Engineer: What surface does the binder cover? The target is a SAV-6107-like HEPN domain-containing protein from Actinomycetota.

Target sequence: MTTGNAIETKVVVDAHRLLDQAIRIADDGDLVADRAERYRLYYLAALRTAGAALAVLESRRRAPRGQRNAWVRLGAQGSTAPESGVERFADFFAAHSVVRQRIETGLVHDVEQAAVARLRVGLTDFIATTESILADYEQGKASSESRTA

Starting binder: SEARESIKEWVREQAKKMSFRELLAHYFNVYPILHRVRRELRAAGLDGLPDSRLIVAMIEDVIEAIEERMFELDR

This is the structural model for those sequences.
């Protein structure tokens, strides 16, 4: 248990703003006809959602040193804090990162509608889970309004 | 605008009366409202209109005023 049971305002604000960005990107993606562009937008929204979840989770438990991959970091948090419910999303979106990379290189990619739909459903679940993580974090701050310092 | 500034100042005054706990609760609740308003305006084809942008901006002003107070209390 590290110091800082107290909630940091910056963590709350950063997480909410990233989640807002994710929701806006997902909503924009819903209006796009091109499957590859929709897939790219949904994956980008997932990265923003991961950023929001990690802002909270990593405030309590340090990220692995030097690790930049969001899904690896999220998986590490899910393993040590299974109640967060994020481990399955780490696995799910890591699998989709290969497809996203191939789209971005512009080689030859045709994205199945079923794959886009599965990604969107997973994104919806991940956003909801992240909202719950944020709510739980904020409840801890609400119970100890001011820090002893 | 004058309306935005008046509402933002009123929110600042209300926020001064709130505990950090109360501010957090309002902050968490206001974002779903912002998301819903944006979605409804877009679905209606109204999101580009000045009045619609004003409504969204006013909600964003509420968020900002709450953030300001939360940062003041967190120092």
């Amino acid at each position: 248990m590290t110091t800082g049971n107290a909630i940091e305002t910056k963590v709350v604000v950063d997480a909410h703003r990233l989640l807002d960005q994710a929701i806006r990107i997902a909503d924009d993606g819903d209006l796009v006809a091109d499957r590859a562009e929709r897939y790219r937008l949904y994956y980008l929204a997932a990265l923003r959602t991961a950023g929001a979840a990690l802002a909270v989770l990593e405030s309590r438990r340090r990220a692995p040193r030097g690790q930049r991959n969001a899904w690896v970091r999220l998986g590490a948090q899910g393993s040590t804090a299974p109640e967060s419910g994020v481990e399955r999303f780490a696995d799910f979106f890591a699998a989709h990162s290969v497809v996203r990379q191939r789209i971005e290189t512009g080689l030859v990619h045709d994205v199945e509608q079923a794959a886009v739909a599965r990604l969107r459903v997973g994104l919806t679940d991940f956003i909801a889970t992240t909202e719950s993580i944020l709510a739980d974090y904020e409840q801890g701050k609400a119970s100890s309004e001011s820090r002893t310092a | 605008s004058e309306a935005r500034e008046s509402i933002k100042e009123w929110v600042r005054e209300q926020a001064k009366k709130m505990s950090f706990r109360e501010l957090l609760a309002h902050y968490f609740n206001v974002y779903p409202i912002l998301h819903r308003v944006r979605r409804e305006l877009r679905a209606a084809g109204l999101d580009g209109l000045p009045d619609s942008r004003l409504i969204v901006a006013m909600i964003e002003d509420v968020i900002e005023a709450i953030e300001e107070r939360m940062f003041e209390l967190d120092r």

Analyst: Mostly a helical stretch near the target's N-terminus, running from Thr9, Val12 and Val13 past His16 to the acidic Asp20, Asp27 and Asp28. The binder's second and third helices cover it, also reaching Ile7 in a loop and Glu138 further along the chain. All structures and outcomes here come from a prediction model, and real binding may differ.

Engineer: The first round changes the binder's Asp74 to Gln. In the third helix, the aspartate hydrogen-bonds to and rests against the target's Thr9.

Analyst: The calculation favors it, making it the reference for later changes. Gln74 keeps those contacts, touches Glu8 and adds hydrogen bonds to the backbone of Ile7 and Thr9. Its longer reach and hydrogen-donating amide probably suit that exposed backbone.

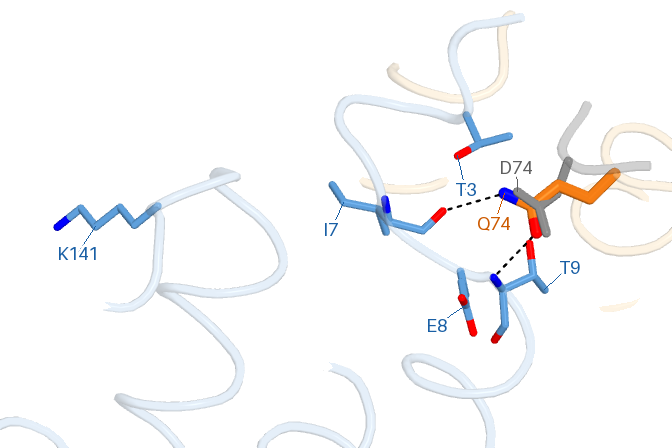
Asp74 to Gln near target Ile7, Glu8 and Thr9, with the old side chain gray, the new orange and the target blue. Each close-up shows one of several predicted models, with close polar atoms joined by dashes; only those that persist from model to model count as bonds in the text.

Engineer: What about Phe20 to Ser, Leu34 to Pro and His35 to Asn, in the binder's second helix? Phe20 touches the target's Ile7, Leu34 grazes Asp20, and His35 hydrogen-bonds to Asp20 and meets Ile23.

Analyst: That ranks far worse. Asn35 reaches Asp20's backbone and Ile23, but Ser20 and Pro34 make no lasting contact. The binder shifts, losing its Arg38 salt bridge to Asp20 and backbone hydrogen bonds at Ile7 and Thr9. Proline may distort the helix, though no change is isolated.

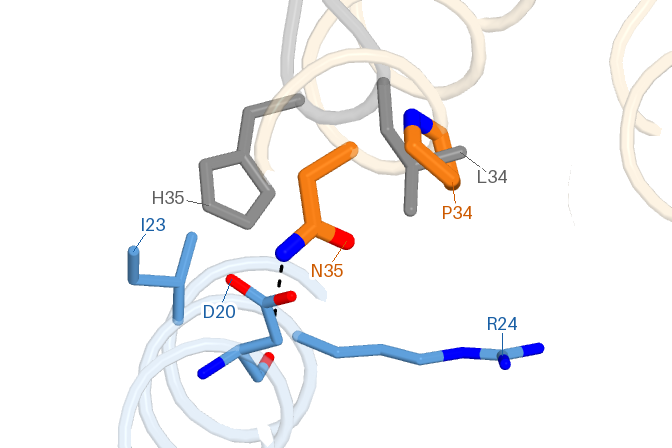
His35 to Asn and Leu34 to Pro near target Asp20, Ile23 and Arg24.

Engineer: Next come Phe28 to Tyr, Glu64 to Tyr and Gln74 to Phe. Phe28 lies against the target's Ala135 and Glu138, Glu64 has no regular partner, and Gln74 bonds to Ile7 and Thr9.

Analyst: By the model, this is much less likely to bind, and no reliable placement emerges. Phenylalanine cannot make glutamine's side-chain hydrogen bonds, but either tyrosine could also contribute.

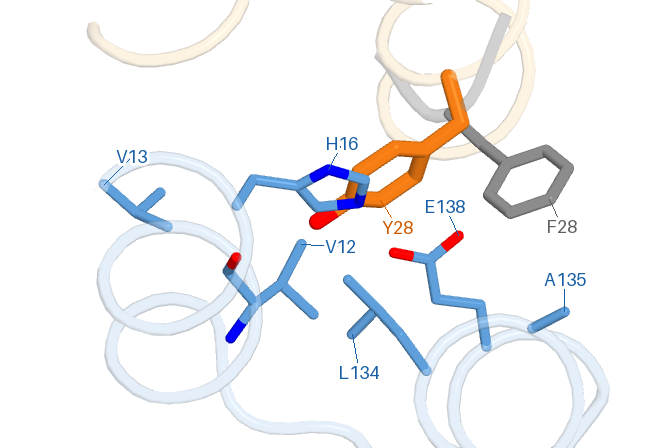
Phe28 to Tyr, overlaid on the earlier pose, near target His16, Ala135 and Glu138.

Engineer: And Leu34 to Arg alone? The leucine only brushes the target's Asp20.

Analyst: It is strongly disfavored by the calculation, with the binder's position left uncertain. So faint a contact doesn't explain that. Perhaps leucine supports the binder's own fold.

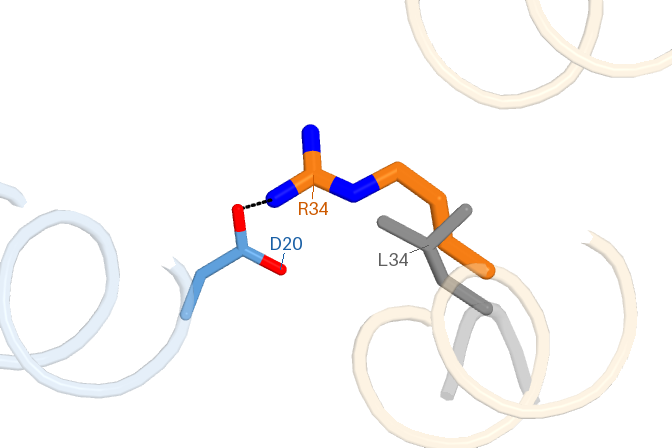
Leu34 to Arg near target Asp20.

Engineer: Take Phe28 to Leu, Arg39 to Gln and Gln74 to Asn. The originals meet the target's Ala135 and Glu138, form a salt bridge with Asp27, and bond to Ile7 and Thr9, respectively.

Analyst: Together they are predicted to impair binding greatly. Leu28 keeps only Glu138, Gln39 loses the salt bridge, and the shorter Asn74 scarcely reaches Ile7 and Thr9. The binder's Tyr27 also leaves Val13. Any of these losses might matter.

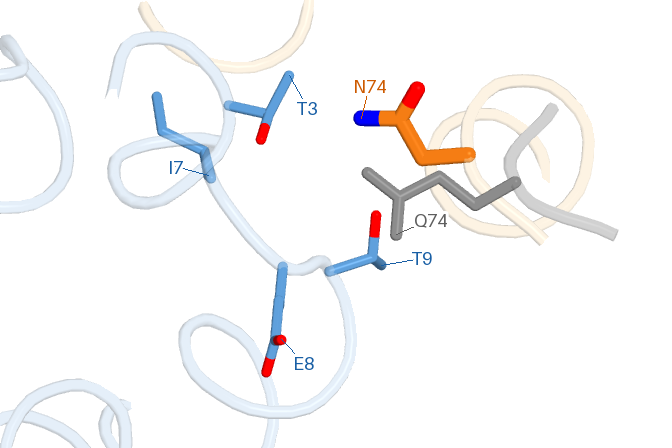
Gln74 to Asn near target Ile7, Glu8 and Thr9.

Engineer: How about Tyr31 to Phe? This second-helix ring sits against the target's His16 and Asp20.

Analyst: It ranks better and joins Gln74 in the reference. Phe31 keeps both contacts, and the binder's Phe28 now meets His16 too. The hydroxyl had no apparent hydrogen bond with the target, so removing it may allow a closer fit.

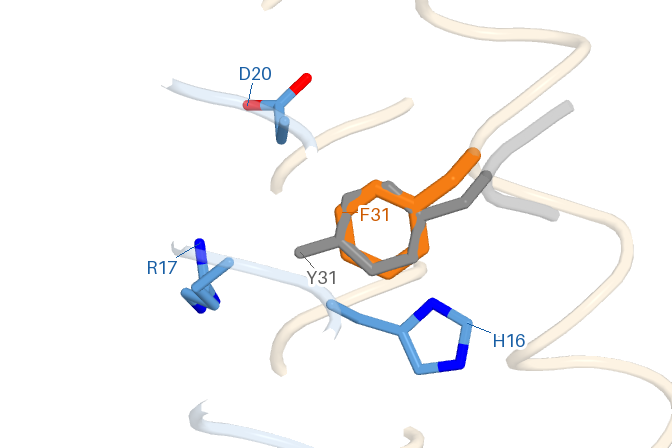
Tyr31 to Phe near target His16, Arg17 and Asp20.

Engineer: Then Phe71 to Arg, in the third helix, where the ring covers the target's Thr9, Lys10 and Val13?

Analyst: The model makes binding far less likely. Arg71 finds no stable partner, the binder moves, and Phe28 loses His16. A flexible positive chain probably covers valine poorly and may be repelled by Lys10.

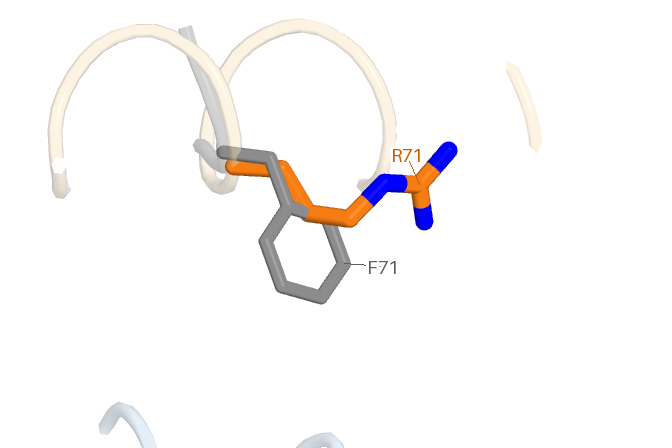
Phe71 to Arg, with the old binder overlaid on the new pose and no target residue near enough to draw.

Engineer: What does Gln74 to Leu do? The glutamine touches the target's Glu8 and hydrogen-bonds to Ile7 and Thr9.

Analyst: It ranks far worse, without a dependable pose. Leucine has similar bulk but no polar tip, suggesting that the hydrogen bonds matter here.

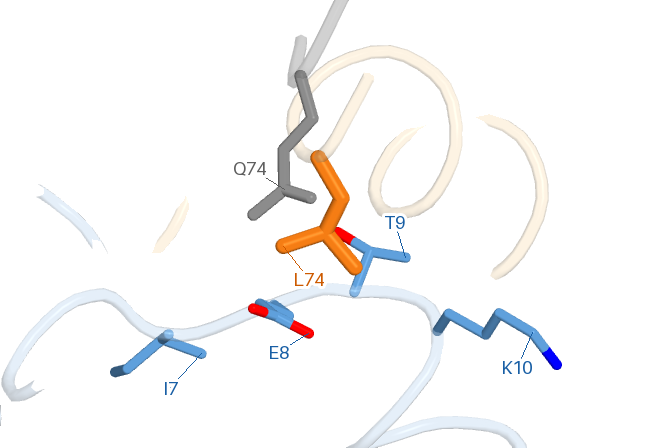
Gln74 to Leu, overlaid on the earlier pose, near target Ile7, Glu8 and Thr9.

Engineer: Consider Tyr27 to Asn. In the second helix, this tyrosine spans the target's Val12, Val13 and His16.

Analyst: The calculation heavily disfavors it. Asn27 only skims Val12 and His16, and the binder's Gln74 loses Glu8. A small polar group likely leaves the valines poorly covered.

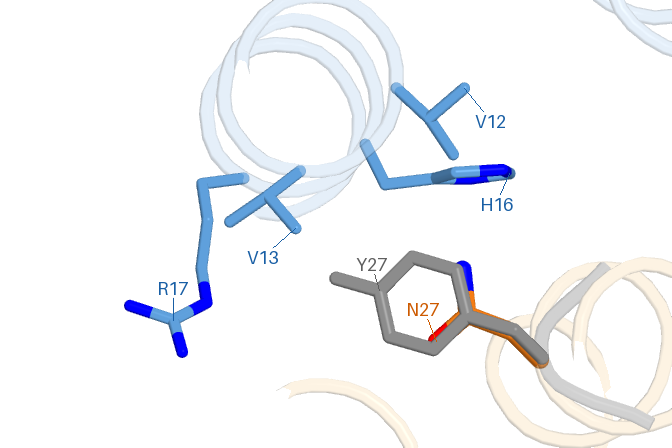
Tyr27 to Asn near target Val12, Val13 and His16.

Engineer: And Tyr27 to Leu, replacing the ring on those same residues with a branched hydrocarbon?

Analyst: That is predicted to impair binding severely, and the model cannot place the binder with confidence. Hydrophobicity alone seems insufficient; the ring's reach and flat face may be needed.

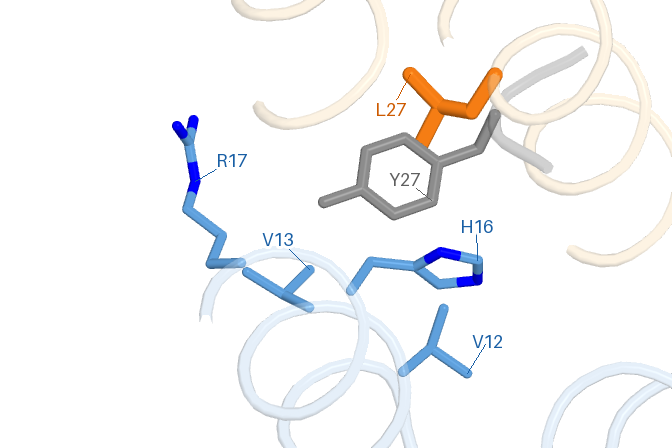
Tyr27 to Leu, overlaid on the earlier pose, near target Val12, Val13 and His16.

Engineer: Now Tyr27 to Ala, Phe28 to Tyr and Phe31 to Tyr. All three rings touch the target's His16, with Tyr27 also on the valines, Phe28 on Ala135 and Glu138, and Phe31 on Asp20.

Analyst: The combination ranks far worse and yields no trustworthy arrangement. Losing the ring at 27 could suffice, but the change at 31 also undoes an earlier gain.

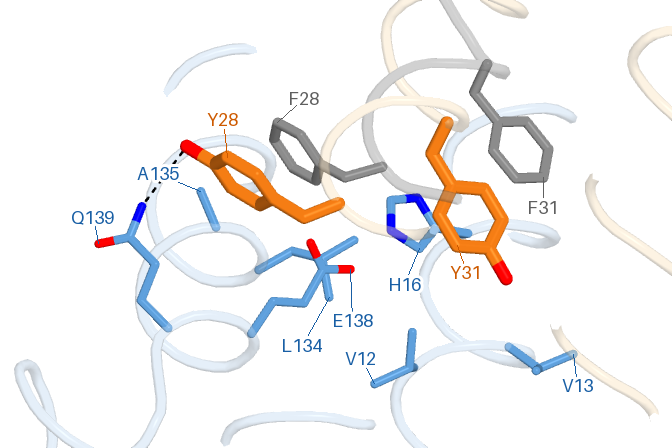
Phe28 to Tyr and Phe31 to Tyr near target His16, Ala135 and Glu138.

Engineer: What of Tyr27 to Gly alone, removing the side chain that lies over Val12, Val13 and His16?

Analyst: By the model, it is far less likely to bind, again with no settled position. Glycine offers no cover and may loosen the helix as well.

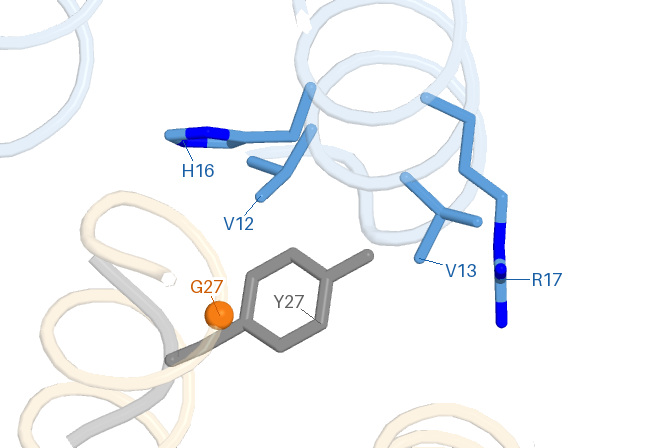
Tyr27 to Gly, overlaid on the earlier pose, near target Val12, Val13 and His16.

Engineer: Another round combines Arg42 to Lys, Glu67 to Gln and Phe71 to Leu. Arg42 pairs with the target's Asp28 and touches Leu31, Glu67 pairs with Arg17 and touches Val13, and Phe71 covers Thr9, Lys10 and Val13.

Analyst: The set is strongly disfavored, and the predicted placement is unreliable. It shortens one charged side chain, neutralizes another and removes a ring, so the causes can't be separated.

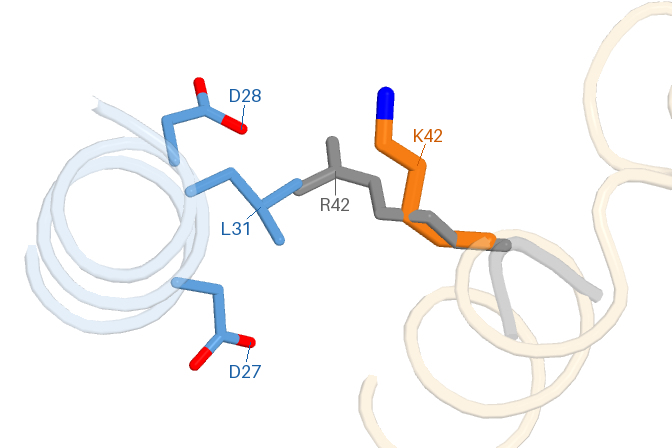
Arg42 to Lys, overlaid on the earlier pose, near target Asp27, Asp28 and Leu31.

Engineer: And just Glu67 to Asp? That third-helix glutamate lies on the target's Val13 and forms a salt bridge with Arg17.

Analyst: It ranks far worse, giving no credible pose. The charge is unchanged, so length probably matters: aspartate may fall short of Arg17 and offers Val13 less carbon surface.

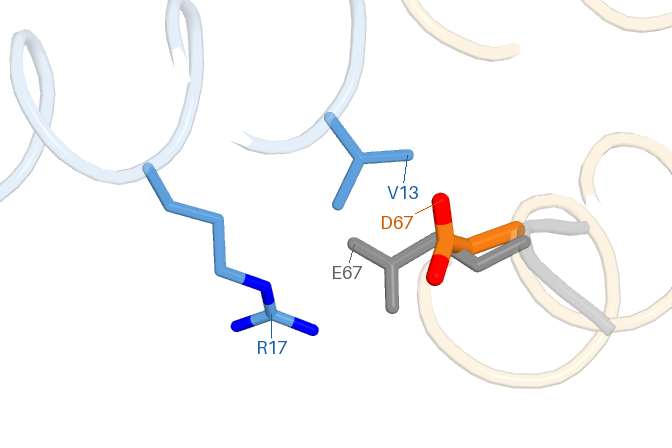
Glu67 to Asp, overlaid on the earlier pose, near target Val13 and Arg17.

Engineer: How does Phe71 to Met fare, in place of the ring on Thr9, Lys10 and Val13?

Analyst: It is predicted to impair binding considerably. Met71 holds on to Val13 alone. A slender chain apparently cannot cover the same breadth.

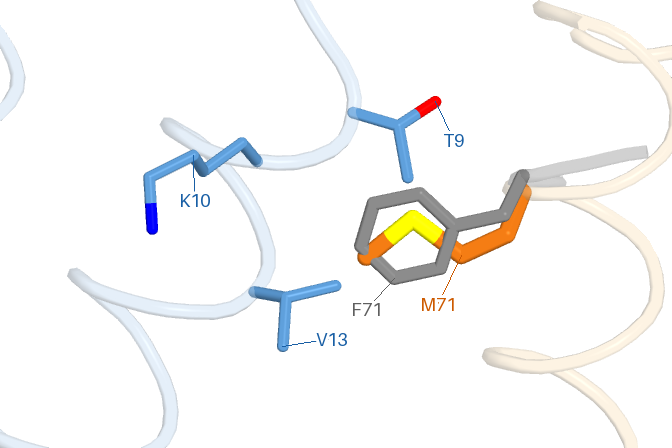
Phe71 to Met near target Thr9, Lys10 and Val13.

Engineer: Next are Phe28 to Ala, His35 to Arg and Arg75 to Ala. Phe28 touches the target's His16, Ala135 and Glu138, while His35 bonds to Asp20 and meets Ile23. Arg75, at the binder's tip, has no consistent contact.

Analyst: This is more likely to bind, by the model, and all three enter the reference. Arg35 forms a salt bridge with Asp20 and keeps Ile23. Ala28 just grazes His16 and Glu138, and Ala75 stays free. The new charge pair might help, but no change can claim the gain alone. The ring at 28 appears dispensable here.

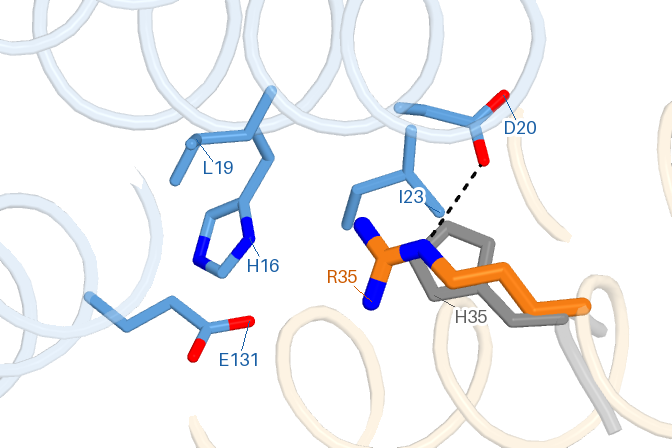
His35 to Arg near target Asp20 and Ile23.

Engineer: What about Phe71 to Tyr, adding a hydroxyl to the ring over Thr9, Lys10 and Val13?

Analyst: It ranks about the same, so the reference keeps phenylalanine. Tyr71 preserves those contacts. Taken with arginine and methionine, this suggests the ring is what counts.

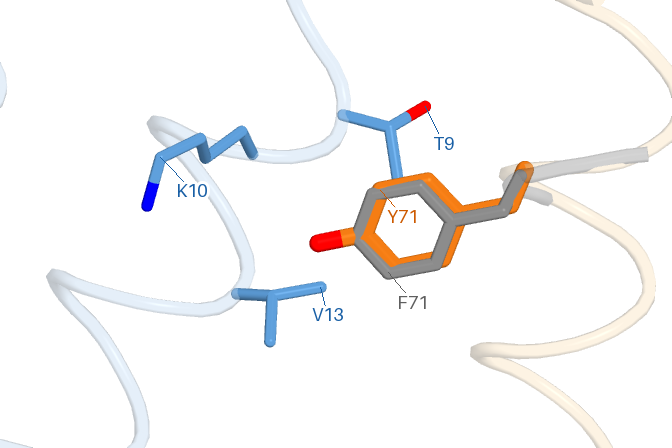
Phe71 to Tyr near target Thr9, Lys10 and Val13.

Engineer: Then Arg21 to Val, Arg38 to Lys and Gln74 to Val? Arg21 lightly touches the target's Ile7, Glu138, Gln139 and Ala142. Arg38 pairs with Asp20 and lies against the like-charged Arg24, and Gln74 bonds to Ile7 and Thr9.

Analyst: The calculation disfavors this by a wide margin and leaves the pose in doubt. Valine at 74 lacks the amide, as leucine did, though the other changes may share responsibility.

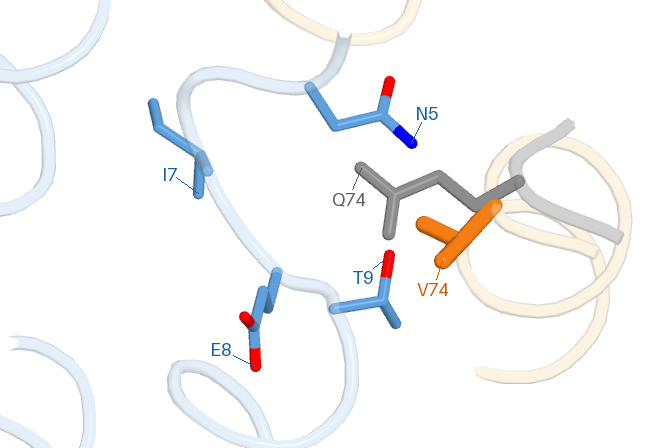
Gln74 to Val, overlaid on the earlier pose, near target Ile7, Glu8 and Thr9.

Engineer: And Arg35 to Asn? The arginine pairs with the target's Asp20 and rests on Ile23.

Analyst: Predicted binding is essentially unchanged, and the reference stands. Asn35 loses the salt bridge and hardly touches Ile23. That bridge therefore seems optional, and is a doubtful explanation for the earlier three-change gain.

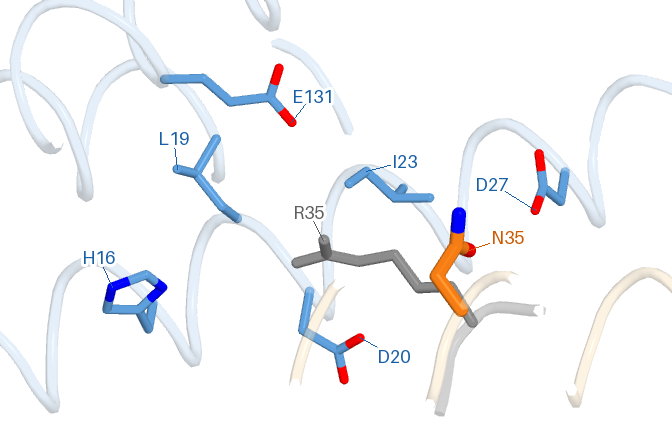
Arg35 to Asn near target Asp20 and Ile23.

Engineer: Which design is best overall?

Analyst: The reference carrying Ala28, Phe31, Arg35, Gln74 and Ala75. It ranks far better than the start, with a confidently predicted interface.

Final binder: SEARESIKEWVREQAKKMSFRELLAHYANVFPILRRVRRELRAAGLDGLPDSRLIVAMIEDVIEAIEERMFELQA

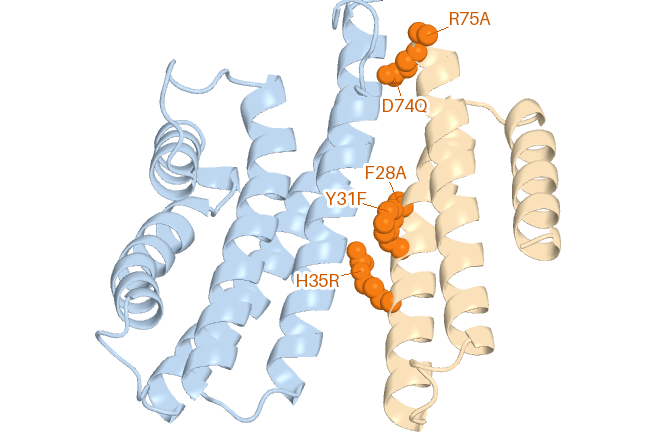
The final complex, with the target pale blue, the binder pale orange and the changed side chains as orange spheres.

Engineer: So what does this target want from a binder?

Analyst: The predictions favor aromatic cover along the target's helix: binder Tyr27 over Val12, Val13 and His16, Phe31 against His16 and Asp20, and phenylalanine or tyrosine at 71 over Thr9, Lys10 and Val13. They also favor polar side chains with enough reach, namely Gln74 for the backbone at Ile7 and Thr9, and Glu67 for Arg17.

The binder's Arg38, Arg39 and Arg42 pair with Asp20, Asp27 and Asp28, though none was changed alone. Position 35 tolerates arginine or asparagine, and 28 can be small. The calculations argue against losing the rings at 27 or 71, shortening Glu67, making 74 nonpolar, or swapping Leu34 for arginine, however little it touches the target.